Designing a minibinder against a CPCC family cysteine-rich protein

How does a helical binder cover a surface where oily side chains lie beside acidic ones and exposed backbone? Burying nonpolar groups is favorable, but polar groups that lose their water need new partners. This site on a CPCC family cysteine-rich protein from Bacillota poses that problem.

The target sequence, possibly one domain of the protein: MRKDRTMCPCCGNYTFSIGTEKNVYLCGSICPVCYWEIDPFVSDDEEPSDSNHGLSLKQAKENYKTFGACIERLVQYVRKANDNEK

The starting binder: SNNISDPEYLAELERVLKIAKIMKKIIEKLIKSKKKRKSAKKVLRKINVLISLVETSIRLFKKDPKKKSVKKLNVFKALLGRLERKVGRVIAQ

The predicted pose of the binder on its target:
């Protein structure tokens, strides 16, 4: 079951469903729990991501802990993780 | 846009690939000249990531046309634009 899911690097929930061509299917996907968009050019936690309004992953993780979304203004659009995503 | 034909979709993917390969040649030239070598190597890694994503998408589409995804094509175009800016910064520094 979790073998077919990939963890969101921002919130840690297994919100992405994937097949065998993982990198192609993940590219540009948005986590429904924290709203982080997968950016294949991000190589470390401090690199700014244009897909995420210039946020680094480090900043997005802090925002998620504080506000419940990767960006405060998006908190109204997120949902809680399902049991199979935890 | 949302009514892209299969041949048009493939042509768009091949265009992204062609431009990415041109940028690759430019960056490889900078690496050989030893100017801005560290910055150029970082950009080269990202170019190779985009080339790999687009080549895989072309292969999947040729094998199964149902794999056509305008959303993914638009992601590749956005990534290409980001690469163009990064290449420009390396050249200007």
């Amino acid at each position: 079951m979790r073998k077919d899911r990939t963890m969101c690097p921002c919130c840690g929930n297994y919100t992405f469903s994937i097949g065998t061509e993982k990198n192609v299917y993940l590219c540009g996907s948005i986590c429904p729990v924290c709203y982080w968009e997968i950016d294949p050019f991000v190589s470390d936690d401090e690199e700014p991501s244009d897909s995420n309004h210039g946020l680094s992953l480090k900043q997005a993780k802090e925002n998620y802990k504080t506000f419940g979304a990767c960006i405060e203004r998006l908190v109204q659009y997120v949902r809680k993780a399902n049991d199979n995503e935890k | 846009s949302n009514n892209i034909s299969d041949p048009e979709y493939l042509a768009e993917l091949e265009r992204v690939l062609k431009i990415a390969k041109i940028m690759k040649k430019i960056i490889e030239k900078l690496i050989k000249s030893k100017k801005k070598r560290k910055s150029a190597k970082k950009v080269l890694r990202k170019i190779n990531v985009l080339i790999s994503l687009v080549e895989t998408s072309i292969r999947l589409f040729k094998k199964d046309p149902k794999k056509k995804s305008v959303k993914k094509l638009n992601v590749f175009k956005a990534l290409l634009g980001r690469l163009e800016r990064k290449v420009g910064r390396v050249i200007a520094q």

Nothing here is measured in a laboratory; structures and outcomes alike are computed. Each variant is made from, and compared with, the best design so far, called the reference.

1. How would R82->Q change the interaction with the target? Prediction: It would strengthen it greatly. On binder helix 3, arginine forms salt bridges with target D39 and D50 and touches target F41. Glutamine gives these up but still lies against target D50 and hydrogen bonds to target S51, while binder L53 gains target C27. The contacts do not readily explain the gain; perhaps the smaller amide fits better. This variant becomes the reference.

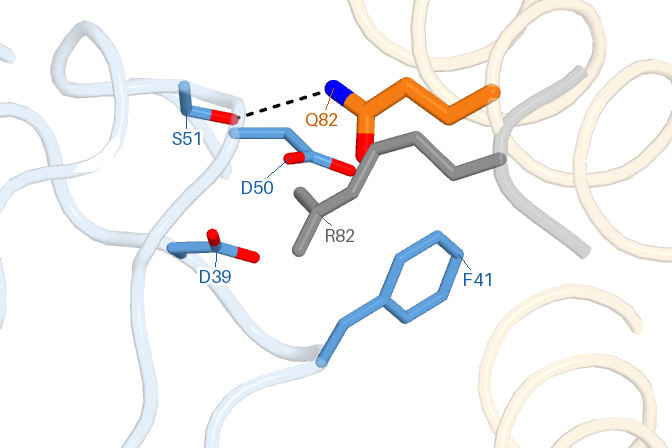
R82->Q beside target D39, F41, D50 and S51, with the old side chain gray, the new one orange and target residues blue. Only one of the repeated predictions is pictured each time, with dashes for its possible hydrogen bonds; the text follows the consensus of the predictions, so the two can differ.

2. What is your best estimate of how L53->H affects binding? Prediction: It weakens it sharply, by this estimate. Leucine on helix 2 nestles against target N23, V24, C27 and P40; with histidine, no reliable complex emerges. A polar ring probably suits this largely nonpolar patch poorly.

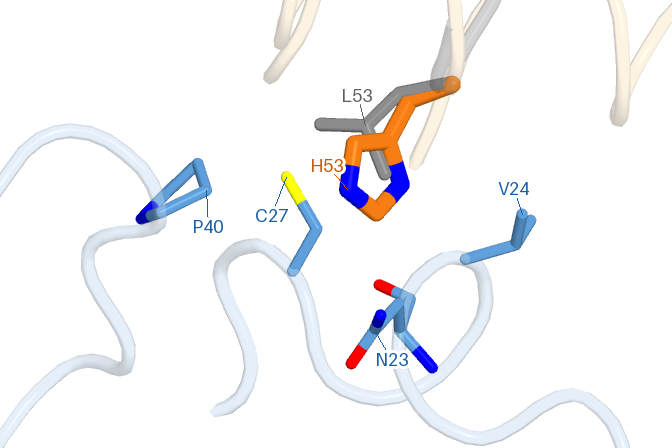
L53->H with target N23, V24, C27 and P40.

3. With L53->G, L60->Y and L79->F, would you call the binder stronger or weaker? Prediction: Far weaker. Binder L53 covers the patch around target V24, binder L60 meets target E21, and binder L79 meets target P40 and F41. The variant cannot be placed confidently, and no single substitution can be blamed.

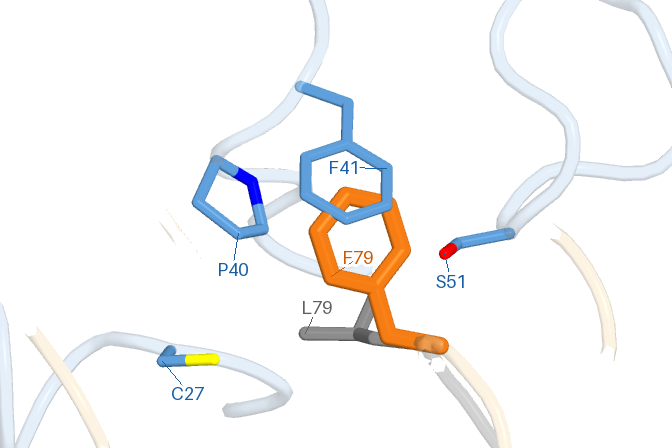
L79->F with target C27, P40, F41 and S51.

4. In what direction, if any, would K46->E move binding? Prediction: Steeply downward. This helix 2 lysine rests on target F41 and pairs with target E47. Glutamate leaves the docking uncertain, plausibly because two negative charges now meet.

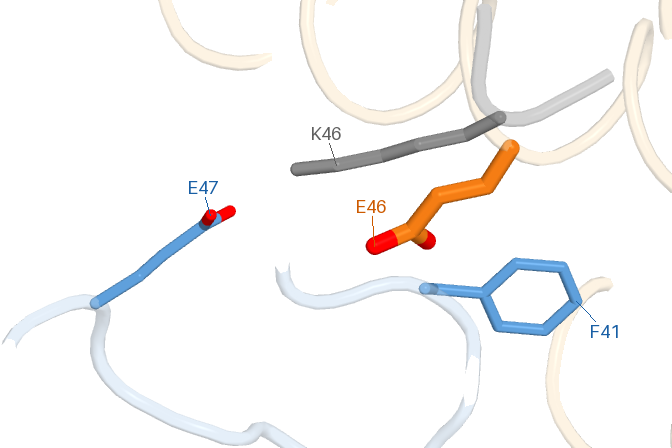
K46->E with target F41 and E47.

5. Does Q82->E strengthen binding? Prediction: No, binding gets much weaker. Glutamine sits against target D50 and S51, whereas glutamate yields no dependable arrangement. Their shapes are nearly identical, so repulsion from target D50 is the likely cause.

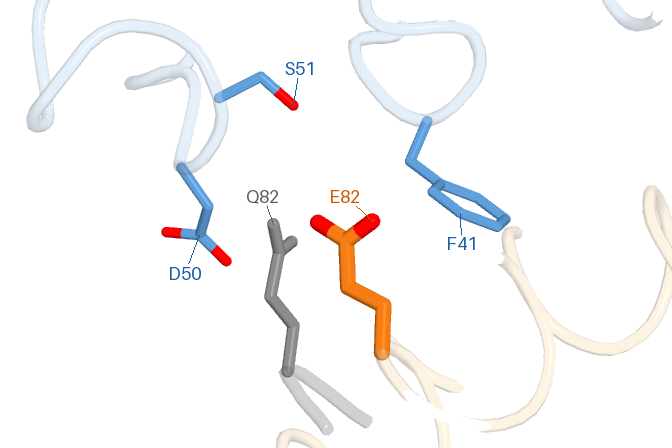
Q82->E with target F41, D50 and S51.

6. How would V75->M change the interaction? Prediction: It would weaken it. Valine on helix 3 covers target C27 and G28; methionine keeps only the cysteine, although binder Q82 now reaches target F41. A compact side chain seems to fit better here.

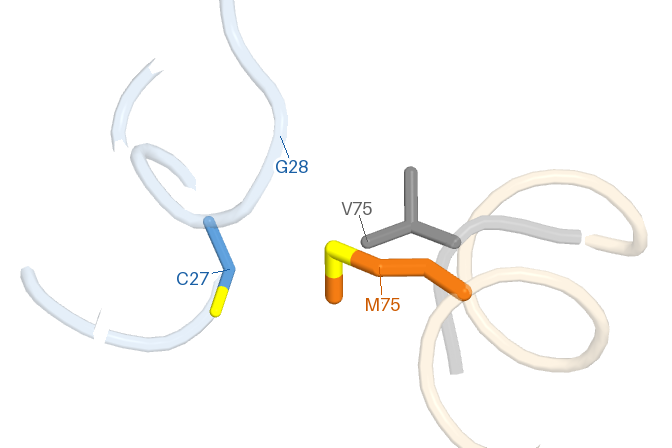
V75->M with target C27 and G28.

7. Would you estimate that F76->D strengthens, weakens or preserves binding? Prediction: It weakens it severely. This helix 3 phenylalanine only grazes target C27, yet aspartate leaves no convincing complex. So slight a contact explains little; the ring may support the binder's own fold.

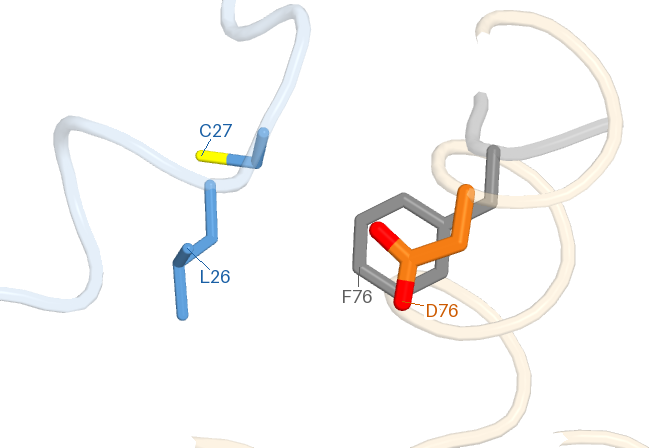
F76->D with target L26 and C27.

8. Would K67->Y, K72->L and Q82->R make a stronger or weaker binder? Prediction: Neither; comparable to before. In the binder's loop, Y67 keeps contact with target Y25 and adds target K22. Binder L72 trades hydrogen bonds to the target backbone for contact with target V24, and binder R82 regains its salt bridges. Gains and losses may cancel, and the reference stands.

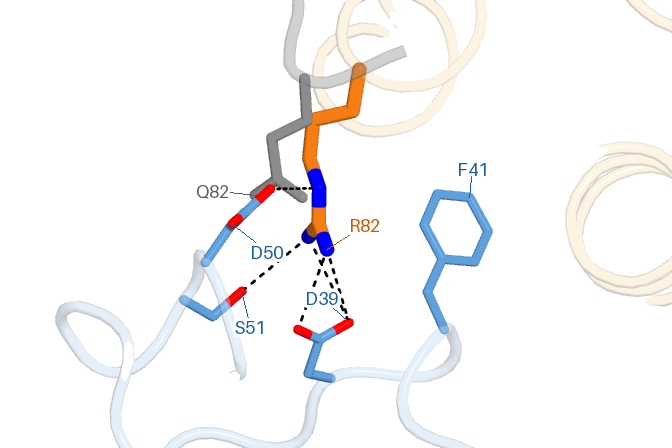
Q82->R with target D39, F41, D50 and S51.

9. Which way, if any, would K46->W, K72->V and L79->G move binding? Prediction: Far downward. Together they remove the salt bridge to target E47, hydrogen bonds to the backbone of target Y25 and C27, and a leucine covering target P40 and F41. No trustworthy placement remains, and their effects cannot be separated.

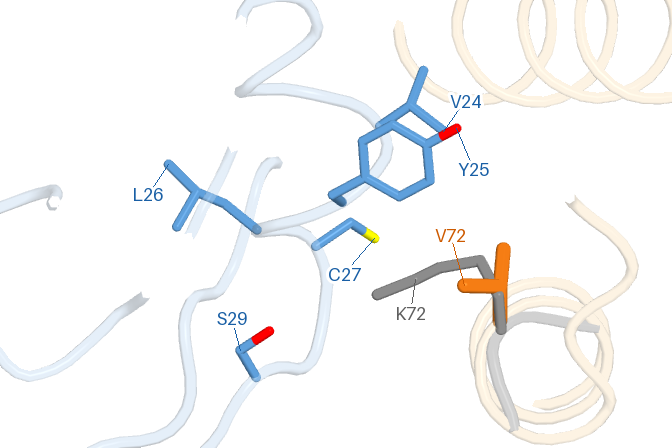
K72->V with target V24, Y25 and C27.

10. Does V49->M strengthen binding? Prediction: No, binding gets weaker. Both side chains reach target P40 and F41 from helix 2, but binder L50 now loses target F41, and binder R85 replaces K86 in pairing with target D50. The longer side chain may disturb its neighbors' fit.

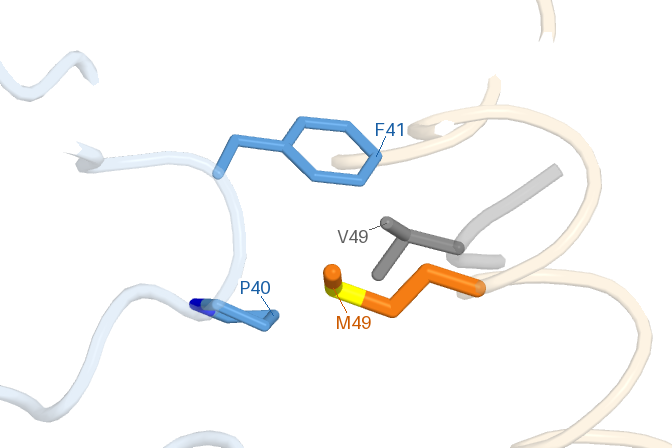
V49->M with target P40 and F41.

11. How would L53->F, K72->L and Q82->R change the interaction? Prediction: They would weaken it. Phenylalanine keeps leucine's partners except target N23, binder V49 loses target P40, and binder L72 and R82 behave as in variant 8. That comparison suggests the ring is too bulky, but binder position 67 also differs.

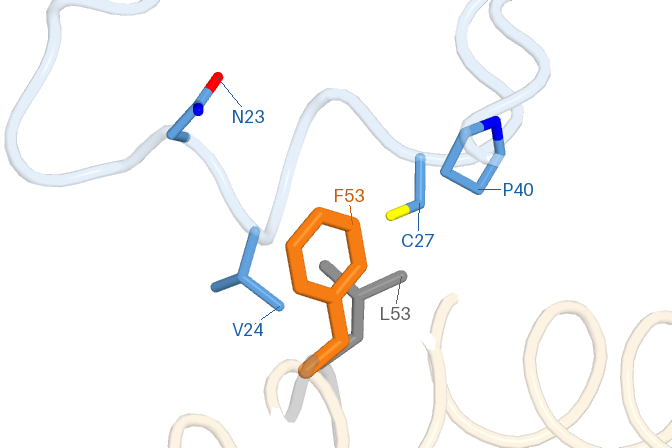
L53->F with target N23, V24, C27 and P40.

12. What is your best estimate for binding after L83->R? Prediction: Much weaker, by this estimate. Leucine on helix 3 helps enclose target F41, and with arginine the binder finds no assured position. Burying a charge beside that ring is probably costly.

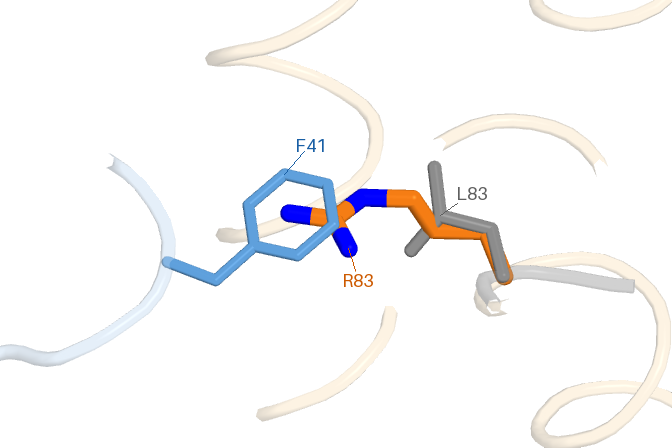
L83->R with target F41.

13. With L83->W, would you call the binder stronger or weaker? Prediction: Far weaker. Leucine's contact with target F41 again gives way to an uncertain complex. Tryptophan is largely nonpolar, so size and shape appear to matter too.

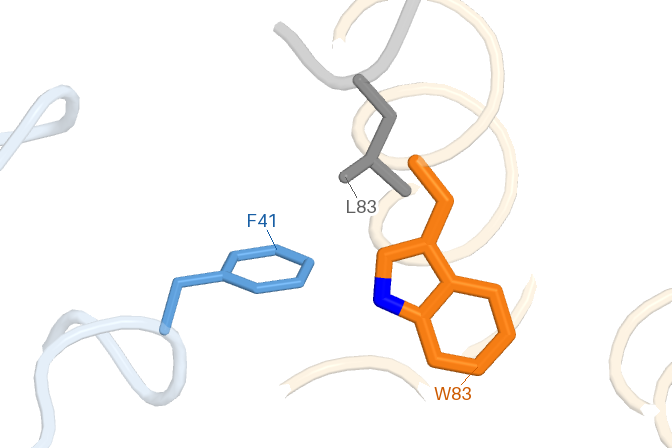
L83->W with target F41.

14. In what direction, if any, would K72->L move binding? Prediction: Upward. Lysine on helix 3 leans on target Y25 and hydrogen bonds to the backbone of target Y25 and C27. Leucine instead covers target V24 and Y25. Binder F76 also reaches target V24, binder K67 gains a backbone hydrogen bond to target Y25, and binder R45 pairs with target E47. Nonpolar burial seems to outweigh the lost bonds, and may be what offsets Q82->R in variant 8. This becomes the reference.

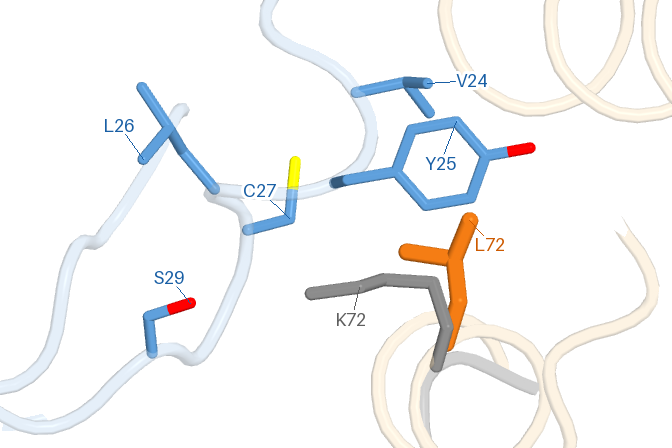
K72->L with target V24, Y25 and C27.

15. Do E28->K, K67->F and A78->R strengthen binding? Prediction: No, binding stays about the same. Binder position 28, on helix 1, has no steady target partner either way. Binder F67 adds target K22, and binder R78 makes a new salt bridge with target E37. Extra contacts need not help, and none of these substitutions is kept.

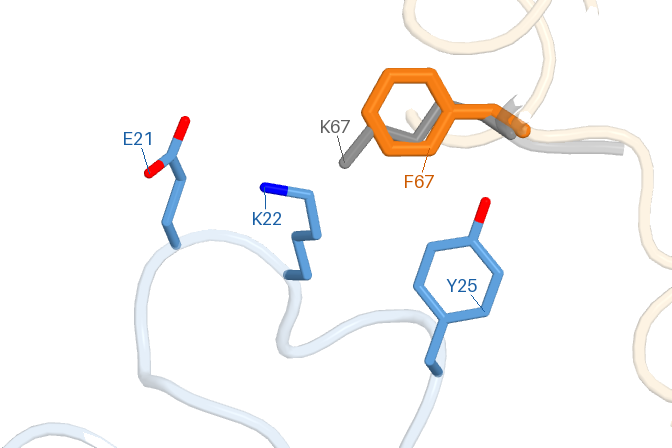
K67->F with target E21, K22 and Y25.

16. How would K67->L change the interaction? Prediction: It likely wouldn't change it. Leucine lies against target K22 instead of Y25, while the backbone hydrogen bond to target Y25 persists. That bond may explain why this loop position tolerates different side chains. The reference keeps lysine.

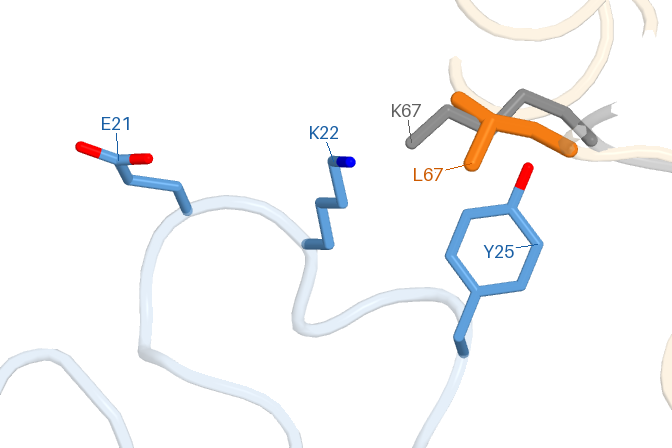
K67->L with target E21, K22 and Y25.

17. Would you estimate that M23->F, K34->P and K71->R strengthen, weaken or preserve binding? Prediction: They strengthen it, by this estimate. None of the old residues steadily touches the target, but R71 on binder helix 3 hydrogen bonds to the backbone of target Y25 and C27, the former partners of binder K72. That is a plausible cause, though binder F23 and P34 could act through the fold. All three enter the reference.

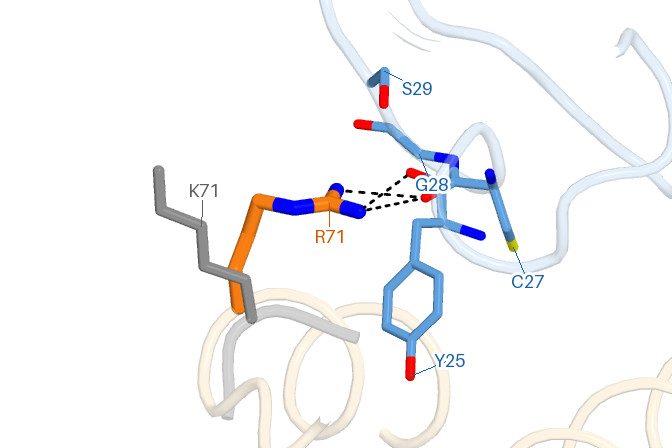
K71->R with target Y25, C27, G28 and S29.

18. Would K46->I make a stronger or weaker binder? Prediction: Far weaker. Isoleucine might mimic lysine's nonpolar contact with target F41 but cannot pair with target E47, and no clear binding mode survives. Together with K46->E, this suggests that a long, positive side chain matters here.

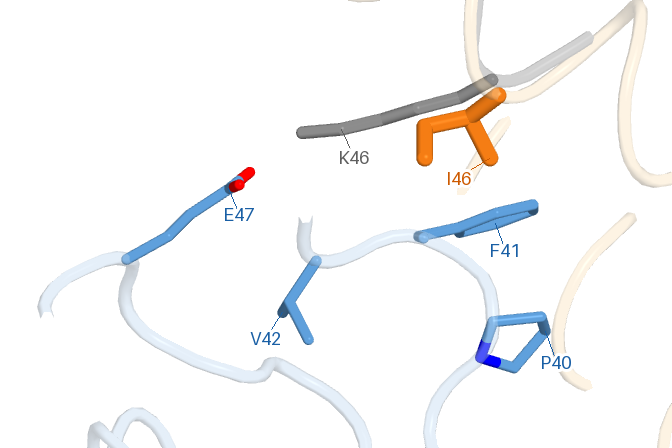
K46->I with target P40, F41, V42 and E47.

The best design overall is variant 17, carrying M23->F, K34->P, K71->R, K72->L and R82->Q. It is predicted to bind far better than the start, through a confidently modelled interface.

Its sequence: SNNISDPEYLAELERVLKIAKIFKKIIEKLIKSPKKRKSAKKVLRKINVLISLVETSIRLFKKDPKKKSVRLLNVFKALLGQLERKVGRVIAQ

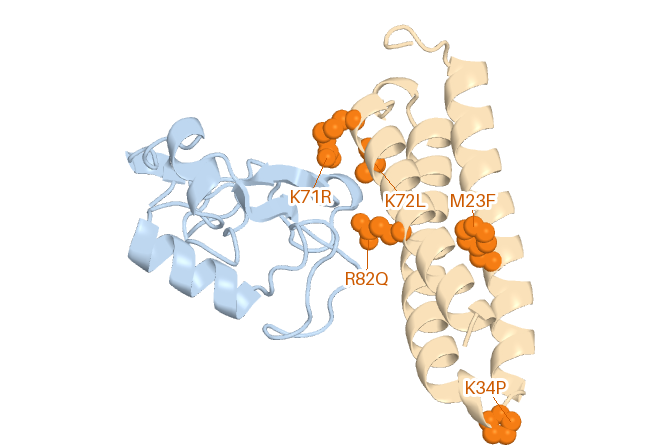
The final complex, with the target pale blue, the binder pale orange and side chains that differ from the start as orange spheres.

What, then, does this target want? The predictions favor nonpolar cover over two patches: binder V49, L50, L79 and L83 around target P40 and F41, and binder L72, V75 and F76 along target V24 to G28, with binder L53 spanning both. They disfavor extra bulk at binder positions 49, 75 and 83, histidine at 53, and the charged replacements tried at 76 and 83.

Around those patches, the predictions favor lysine at binder position 46 facing target E47, neutral glutamine at binder position 82 beside target D50 and S51, and possibly arginine at binder position 71 for the target's backbone. Binder position 67 appears permissive. They argue against acids at binder positions 46 and 82, and against assuming that another salt bridge will help.